# Side-chain swaps in a minibinder against a hemerythrin domain-containing protein

The target is a hemerythrin domain-containing protein from a Rhodocyclaceae bacterium.

Target sequence: MFRPAIDPMRLPSVGDEKLDAQHRVLLQLGLEASTELGHTFDRSAHRLLNNLVEAIEDHFETEERKLAAVGYPDLDAHRQLHLEVQEKVADLLLNASLGNCSPVEITKLVLNWVEDHVRNADLPYAEFLERAHRACETV

Starting binder sequence: MSIKEVIKEQGKKEVREYLPDTFEAVYRMFMREIRRMEEDLEELKKALEESGGDEELKKRVEKLEKEIADVKRRAEKRLEKIREALEEVDQ

Predicted starting complex, target first:
């Protein structure tokens, strides 16, 4: 039985509704994939994993664009973290497509990474976003 | 042919069906990052030109050019592995 360690509704907010919704979508897709994936990599598993990959790409693009727009000073370091995981995800997708990696292990790795990233890398920018939004309001 | 070999052959047929989609996903992931980095490079080169050749900006341009080349090389390496895997399954 899968025991979920991550509840999408328990992720902390970064103060941006769209980014918060995307974080929840990533975890929900990962949980769905972990529930649907068996021991073999079939067409349904491949599509679920590709949906997760696309959601990750869309989220990184949206997040980086919003942080760039407000001049977040640590954006380069944040982008480096995104690139590192994208390369790991590419390797996992390739290995799973070749039957060399358990699909459920992939989703567990991604789910744990998403939660750690939100708490440790995304939350630090939340204060910066709030200050930028207030600065725009006063003008 | 053993049961284990039959299962392996069925897995090869499924992998062949999915490898083009895997190629596209890997390609798209890397191309988005590369395009973003190339846009940053274009802005940095513009700043360098406007500065009249500032040495710090020149170093930043050279560093970013190397980073882009590295990402492209890593992307090509993975895409080649997918292509090679597709050829092996077809045999």
């Amino acid at each position: 039985m899968f025991r979920p360690a991550i509840d999408p509704m328990r992720l902390p907010s970064v103060g941006d509704e769209k980014l918060d919704a995307q974080h929840r979508v990533l975890l929900q897709l990962g949980l769905e994939a972990s529930t649907e994936l068996g021991h073999t990599f079939d067409r349904s598993a491949h599509r679920l994993l590709n949906n997760l990959v696309e959601a990750i790409e869309d989220h990184f693009e949206t997040e980086e664009r919003k942080l760039a727009a407000v001049g977040y000073p640590d954006l380069d370091a944040h982008r480096q973290l995104h690139l590192e995981v994208q390369e790991k995800v590419a390797d996992l997708l390739l290995n799973a497509s070749l039957g060399n990696c358990s699909p459920v292990e992939i989703t567990k790795l991604v789910l744990n990474w998403v939660e750690d990233h939100v708490r440790n890398a995304d939350l630090p920018y939340a204060e910066f976003l709030e200050r930028a939004h207030r600065a725009c309001e006063t003008v | 042919m053993s049961i284990k070999e039959v299962i392996k052959e069925q897995g090869k047929k499924e992998v062949r069906e999915y490898l083009p989609d895997t190629f596209e996903a890997v390609y798209r992931m890397f191309m988005r990052e590369i395009r973003r980095m190339e846009e940053d490079l274009e802005e940095l080169k513009k700043a360098l030109e406007e500065s009249g050749g500032d040495e710090e900006l020149k170093k930043r341009v050279e560093k970013l050019e190397k980073e882009i080349a590295d990402v492209k090389r890593r992307a090509e390496k993975r895409l080649e592995k997918i292509r090679e895997a597709l050829e092996e399954v077809d045999q």

All structures and binding outcomes here are predictions from modelled interfaces, not measurements.

## Candidate 1

What does p.Val26Leu/p.Arg78Val, one swap in each binder helix, do to the starting design?

Predicted binding is greatly reduced, and no reliable pose emerges. Originally, Val26 rests against the target's Ala90, while Arg78 forms salt bridges with the target's Glu87 and Asp91. Leucine may crowd the first site, and valine offers the acids no polar partner, but the two effects cannot be separated.

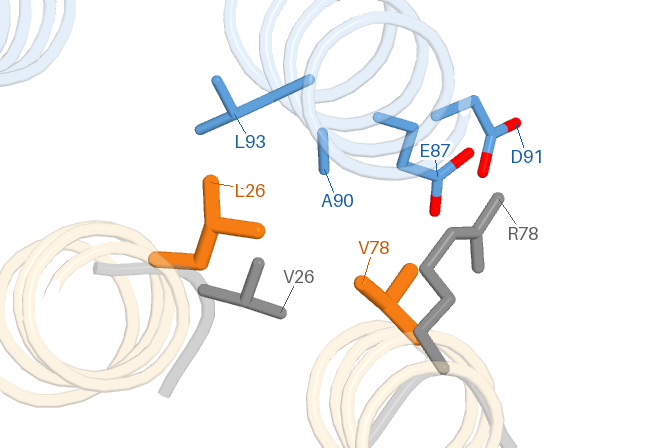
The p.Val26Leu/p.Arg78Val swaps near target Glu87, Ala90, Asp91 and Leu93, with old side chains gray, new ones orange and target residues blue. Here and below, any dashes link polar atoms that lie close in one sampled model; the text counts only contacts that most of the models share.

## Candidate 2

How does p.Tyr18His, in the binder's first helix, compare with the start?

Predicted binding is essentially unchanged. Tyrosine lies against the target's Phe41, Asp42, Arg43 and His46 and hydrogen-bonds to the Arg43 backbone. Histidine keeps that bond and most of the packing, and also bonds to the Phe41 backbone, so the smaller polar ring seems an even trade.

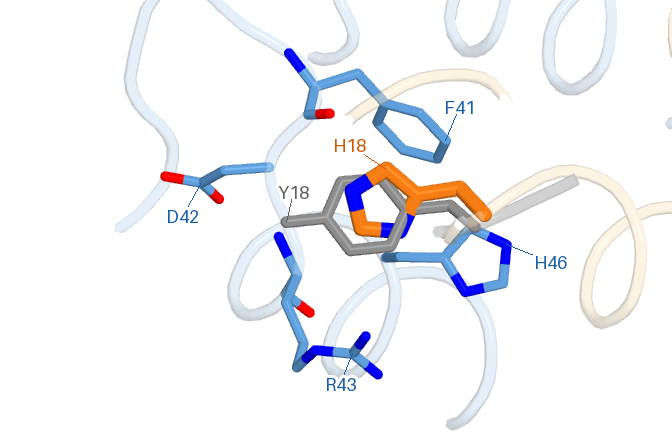
The p.Tyr18His swap with target Phe41, Asp42, Arg43 and His46.

## Candidate 3

What follows from p.Val15His/p.Lys81Leu, in the first and second helices respectively?

The modelled interaction stays about as strong. Val15 touches the target's Ser97 and Leu98; histidine instead meets Phe41, Ser97 and Gly99, hydrogen-bonding to the Gly99 backbone. Binder position 81 contacts the target's Leu94 as either lysine or leucine. Neither swap is kept.

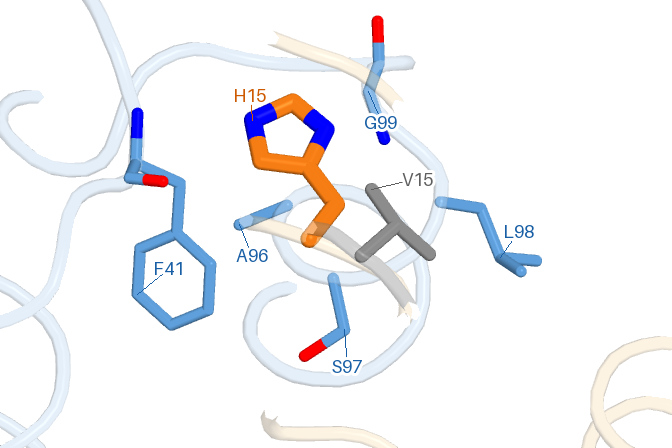
The p.Val15His swap with target Phe41, Ser97, Leu98 and Gly99.

## Candidate 4

What happens with p.Arg78Tyr in the second helix?

This swap is predicted to impair binding. Tyrosine lies against the target's Ala90 and Leu94 and hydrogen-bonds to the Ala90 backbone, but arginine's salt bridges to Glu87 and Asp91 are gone. Although the binder's Lys81 picks up Asp91, direct polar contact from position 78 to these acids appears more valuable than the added packing.

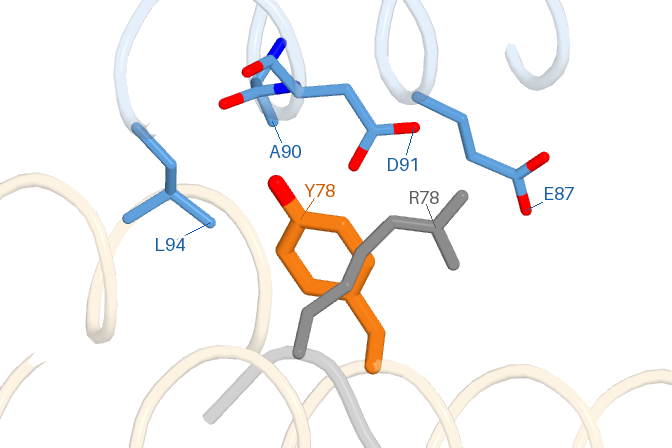
The p.Arg78Tyr swap with target Glu87, Ala90, Asp91 and Leu94.

## Candidate 5

How does the binder fare with p.Thr22Ala/p.Arg74Tyr, one swap per helix?

There is a large predicted loss, with no dependable pose. In the starting design, Thr22 touches the target's Leu93 and hydrogen-bonds to Ser97, while Arg74 forms a salt bridge with the target's Glu87. The swaps remove both the threonine hydroxyl and the positive charge, and this candidate alone cannot show which matters.

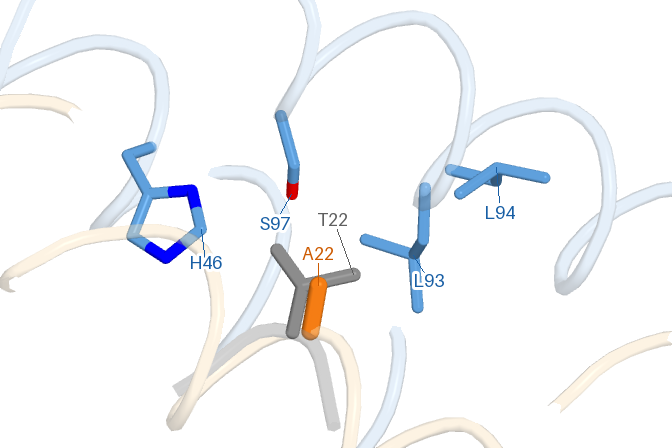
The p.Thr22Ala swap with target His46, Leu93, Leu94 and Ser97.

## Candidate 6

What is the effect of placing an acid in the first helix with p.Tyr18Glu?

The modelled interaction gets weaker. Glutamate forms a salt bridge with the target's Arg43 and still touches His46, but loses tyrosine's backbone hydrogen bond and its contacts with Phe41 and Asp42. Since histidine is tolerated, this site may prefer a neutral side chain that can donate a hydrogen bond to the target's backbone.

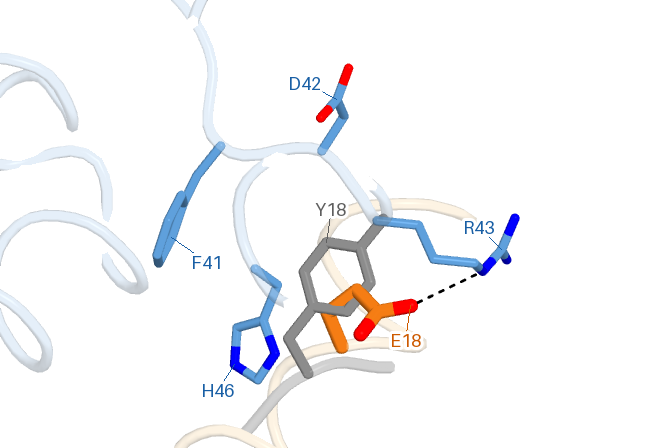
The p.Tyr18Glu swap with target Phe41, Asp42, Arg43 and His46.

## Candidate 7

Does lengthening a first-helix side chain with p.Ala25Gln make a difference?

Predicted binding hardly changes. Alanine only grazes the target's Glu57 and Leu93, whereas glutamine reaches Asn50 and hydrogen-bonds to it. That bond may merely repay the cost of taking a flexible amide away from water.

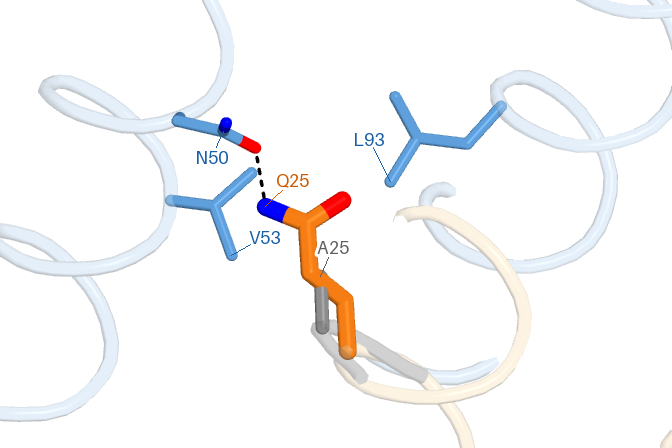
The p.Ala25Gln swap with target Asn50, Val53 and Leu93.

## Candidate 8

What comes of p.Asp40Glu, further along the first helix?

There is no clear predicted gain or loss. Aspartate forms a salt bridge with the target's Arg79, while the longer glutamate ends up near the target's like-charged Asp76. This looks unfavorable, so the contacts do not explain the neutral outcome.

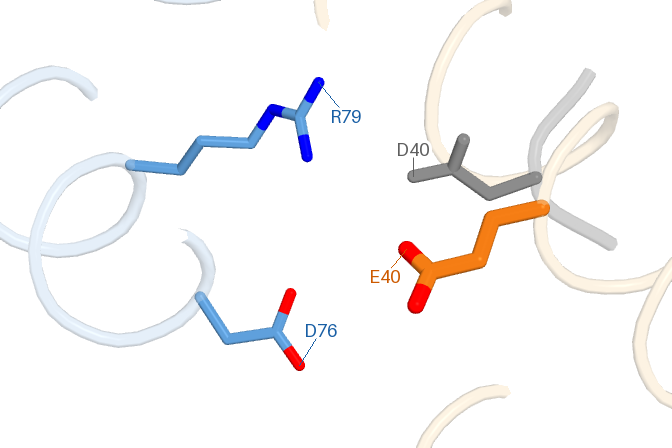
The p.Asp40Glu swap with target Asp76 and Arg79.

## Candidate 9

What does p.Arg74Leu do in the second helix?

Predicted binding is sharply reduced, and the model finds no convincing pose. Arginine both lies against the target's Glu87 and pairs with its charge; leucine cannot supply that pairing. This lone swap suggests that Arg74 is an anchor, and that losing it could suffice to explain candidate 5.

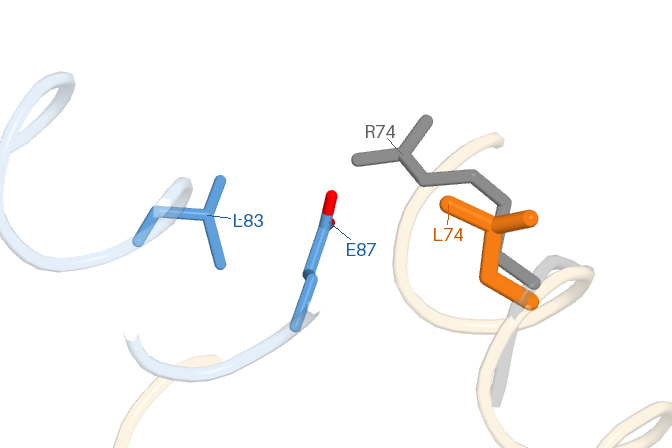
The p.Arg74Leu swap with target Leu83 and Glu87.

## Candidate 10

How does p.Asp21Phe/p.Arg36Gln, both in the first helix, compare with the start?

Predicted binding is improved, making this the best design so far. Phe21 contacts the target's His46 as aspartate did, but offers a broad aromatic face. Arg36 sat against the target's like-charged Arg79; glutamine instead touches Glu61 and hydrogen-bonds to Glu64.

Elsewhere, the binder's Glu33 and Met37 now engage the target's Arg79, and the binder's Arg32 pairs with the target's Asp58. Relief of repulsion and better packing are both plausible, but neither swap can be credited alone. Both carry forward.

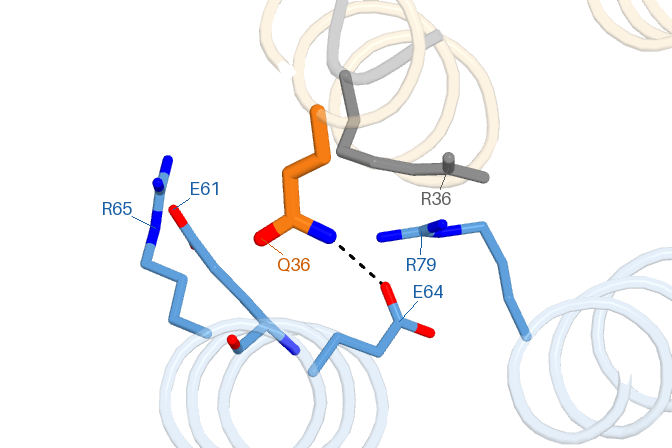
The p.Arg36Gln swap with target Glu61, Glu64, Arg65 and Arg79.

## Candidate 11

What happens when p.Arg78His is added to the best design so far?

The modelled interaction gets stronger, and the swap is kept. In this background, arginine touches the target's Glu87 and forms a salt bridge with Asp91. Histidine hydrogen-bonds to both acids while nestling against Glu87 and Ala90. Its compact ring seems to combine a close fit with the polar contacts that tyrosine misses.

The binder's Arg74 also gains a hydrogen bond to the target's Gln80, and its Glu67 pairs with the target's Arg79, although its Gln36 loses the bond to Glu64.

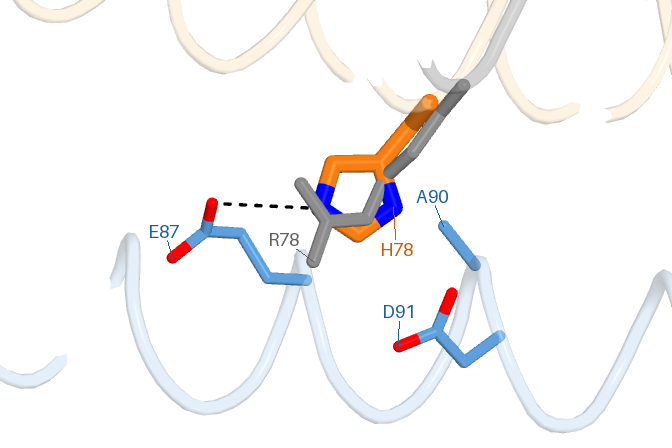
The p.Arg78His swap with target Glu87, Ala90 and Asp91.

## Candidate 12

Starting from candidate 11, what does p.Asp40Ile/p.Arg74Trp do?

The pair is predicted to impair binding severely. Ile40 touches the target's Ala68 but gives up the salt bridge to Arg79. Trp74 only brushes the target's Gln80, Leu83 and Glu87, without arginine's hydrogen bond or salt bridge, and the binder's His78 loses its bond to Glu87. Candidate 9 makes position 74 the likelier cause, though Ile40 may contribute.

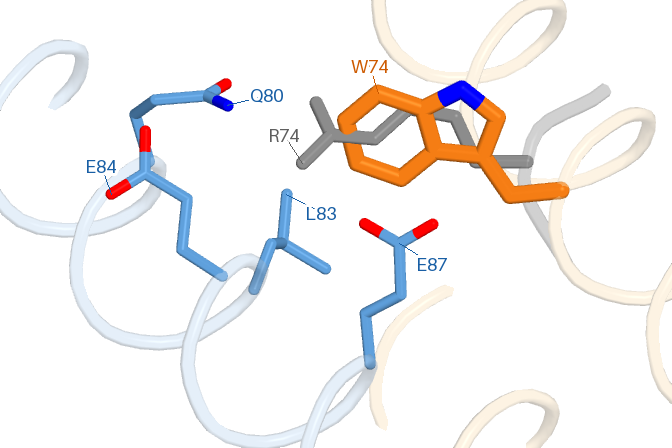
The p.Arg74Trp swap with target Gln80, Leu83, Glu84 and Glu87.

## Candidate 13

How does p.Arg74Ile/p.His78Asp, on neighboring turns of the second helix, compare with candidate 11?

The result is a predicted loss. Ile74 makes no lasting contact with the target, and Asp78 touches the target's Leu94 in place of bonding to Glu87 and Asp91. The binder shifts, and its Val26 leaves the target's Ala90. Removing a positive charge and adding a negative one probably suits this acidic patch poorly, though each swap's share is unknown.

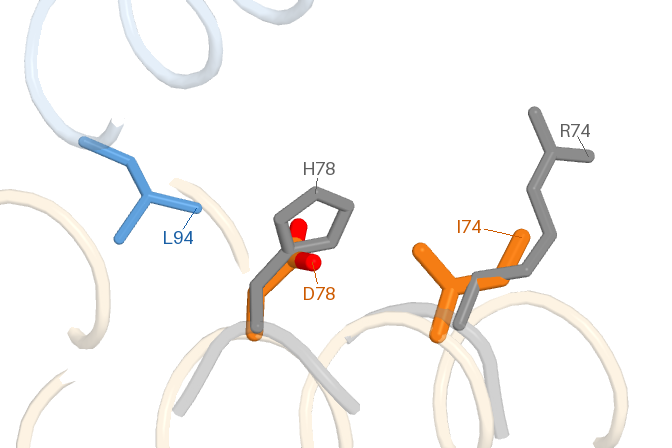
The p.Arg74Ile/p.His78Asp swaps near target Leu94, with the old binder laid onto the new pose.

## Candidate 14

What follows when candidate 11 receives p.Tyr18Asn/p.Ala25Val in its first helix?

The pair brings a predicted gain and becomes the best design so far. Asn18 trades tyrosine's bond to the target's Arg43 backbone for hydrogen bonds to the Phe41 backbone and His46, and touches Phe41 and Ser97. Val25 packs against the target's Val53 and Leu93, filling nonpolar space that alanine leaves open.

The binder's Phe21 gains contact with the target's Phe41 and Asn50, while its Glu17 loses a salt bridge to Arg43. The helix may sit more snugly, but neither swap is tested alone.

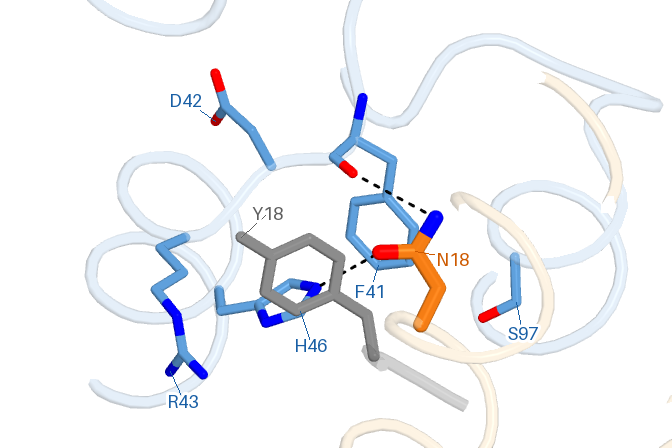
The p.Tyr18Asn swap with target Phe41, Asp42, Arg43, His46 and Ser97.

## Candidate 15

What does p.Ala85Leu, late in the second helix, do to candidate 14?

Predicted binding remains about level. Alanine scarcely reaches the target's Leu94 and Leu98, whereas leucine settles against Leu94. However, the binder's Leu19 loses contact with the target's Ser97 and Leu98, and its Arg28 loses a salt bridge to Glu54. The changes may cancel, and the swap is dropped.

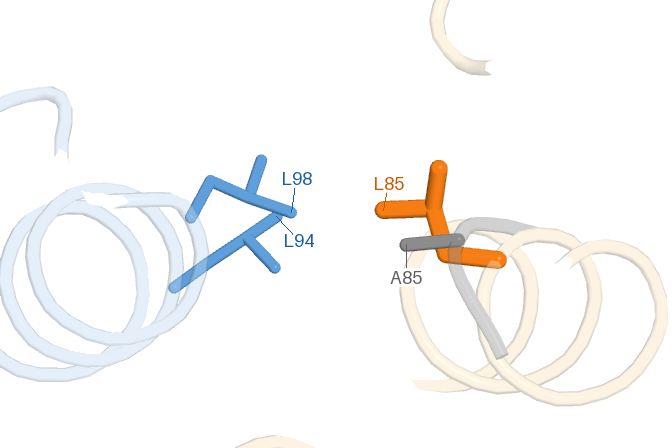
The p.Ala85Leu swap with target Leu94 and Leu98.

## Candidate 16

How does candidate 14 respond to p.Thr22Ala/p.Glu33Ser in its first helix?

Predicted binding is effectively unchanged, so neither swap is kept. Ala22 still touches the target's Leu93 but loses threonine's hydrogen bonds to Ser97 and the Leu93 backbone. Ser33 removes a negative charge near the target's Glu64 and only skims Gln86. Reduced repulsion may offset the lost bonds, or both may matter little. Tolerating Ala22 here further implicates position 74 in candidate 5.

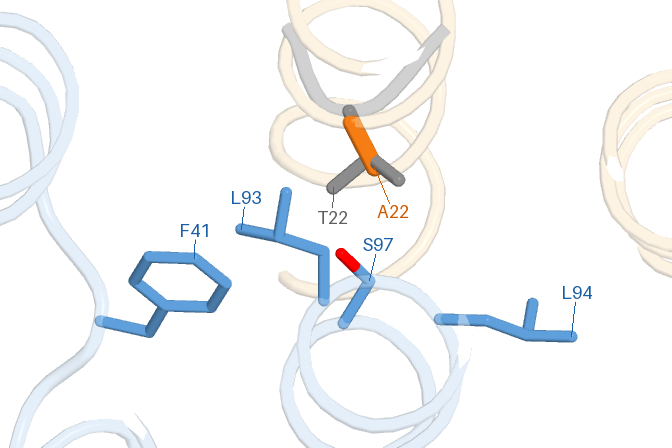
The p.Thr22Ala swap with target Phe41, Leu93, Leu94 and Ser97.

## The best design overall

Candidate 14 is the best, carrying p.Tyr18Asn/p.Asp21Phe/p.Ala25Val/p.Arg36Gln/p.Arg78His. Its interface is modelled with confidence, and its predicted binding is greatly improved over the start.

Final binder sequence: MSIKEVIKEQGKKEVRENLPFTFEVVYRMFMREIRQMEEDLEELKKALEESGGDEELKKRVEKLEKEIADVKRRAEKHLEKIREALEEVDQ

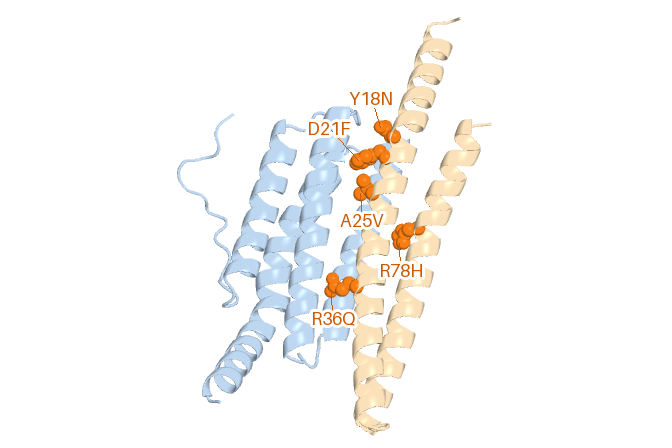
The whole final complex, with the target pale blue, the binder pale orange and side chains that differ from the start as orange spheres.

## What this target wants from a binder

The predictions most clearly favor polar partners for the target's Glu87 and Asp91: arginine at binder position 74 and histidine at 78. Every candidate lacking Arg74 shows a predicted loss, as does every candidate with valine, tyrosine or aspartate at 78.

Along the binder's first helix, they favor a neutral hydrogen-bond donor at 18, an aromatic ring at 21 beside the target's Phe41 and His46, valine at 25 against the target's Val53 and Leu93, and a neutral amide at 36. The residues kept at these positions arrive in pairs, so their individual contributions remain uncertain. The binder's Val26, Met29 and Phe30 supply further nonpolar packing, and its Arg28 and Arg32 meet the acidic stretch around the target's Glu57, though none is tested alone.

Binder positions 15, 22, 33, 40, 81 and 85 each tolerate a swap without a predicted gain. The predictions argue against glutamate at 18, probably against a positive charge facing the target's Arg79, and above all against trading the polar contacts with Glu87 and Asp91 for hydrophobic bulk.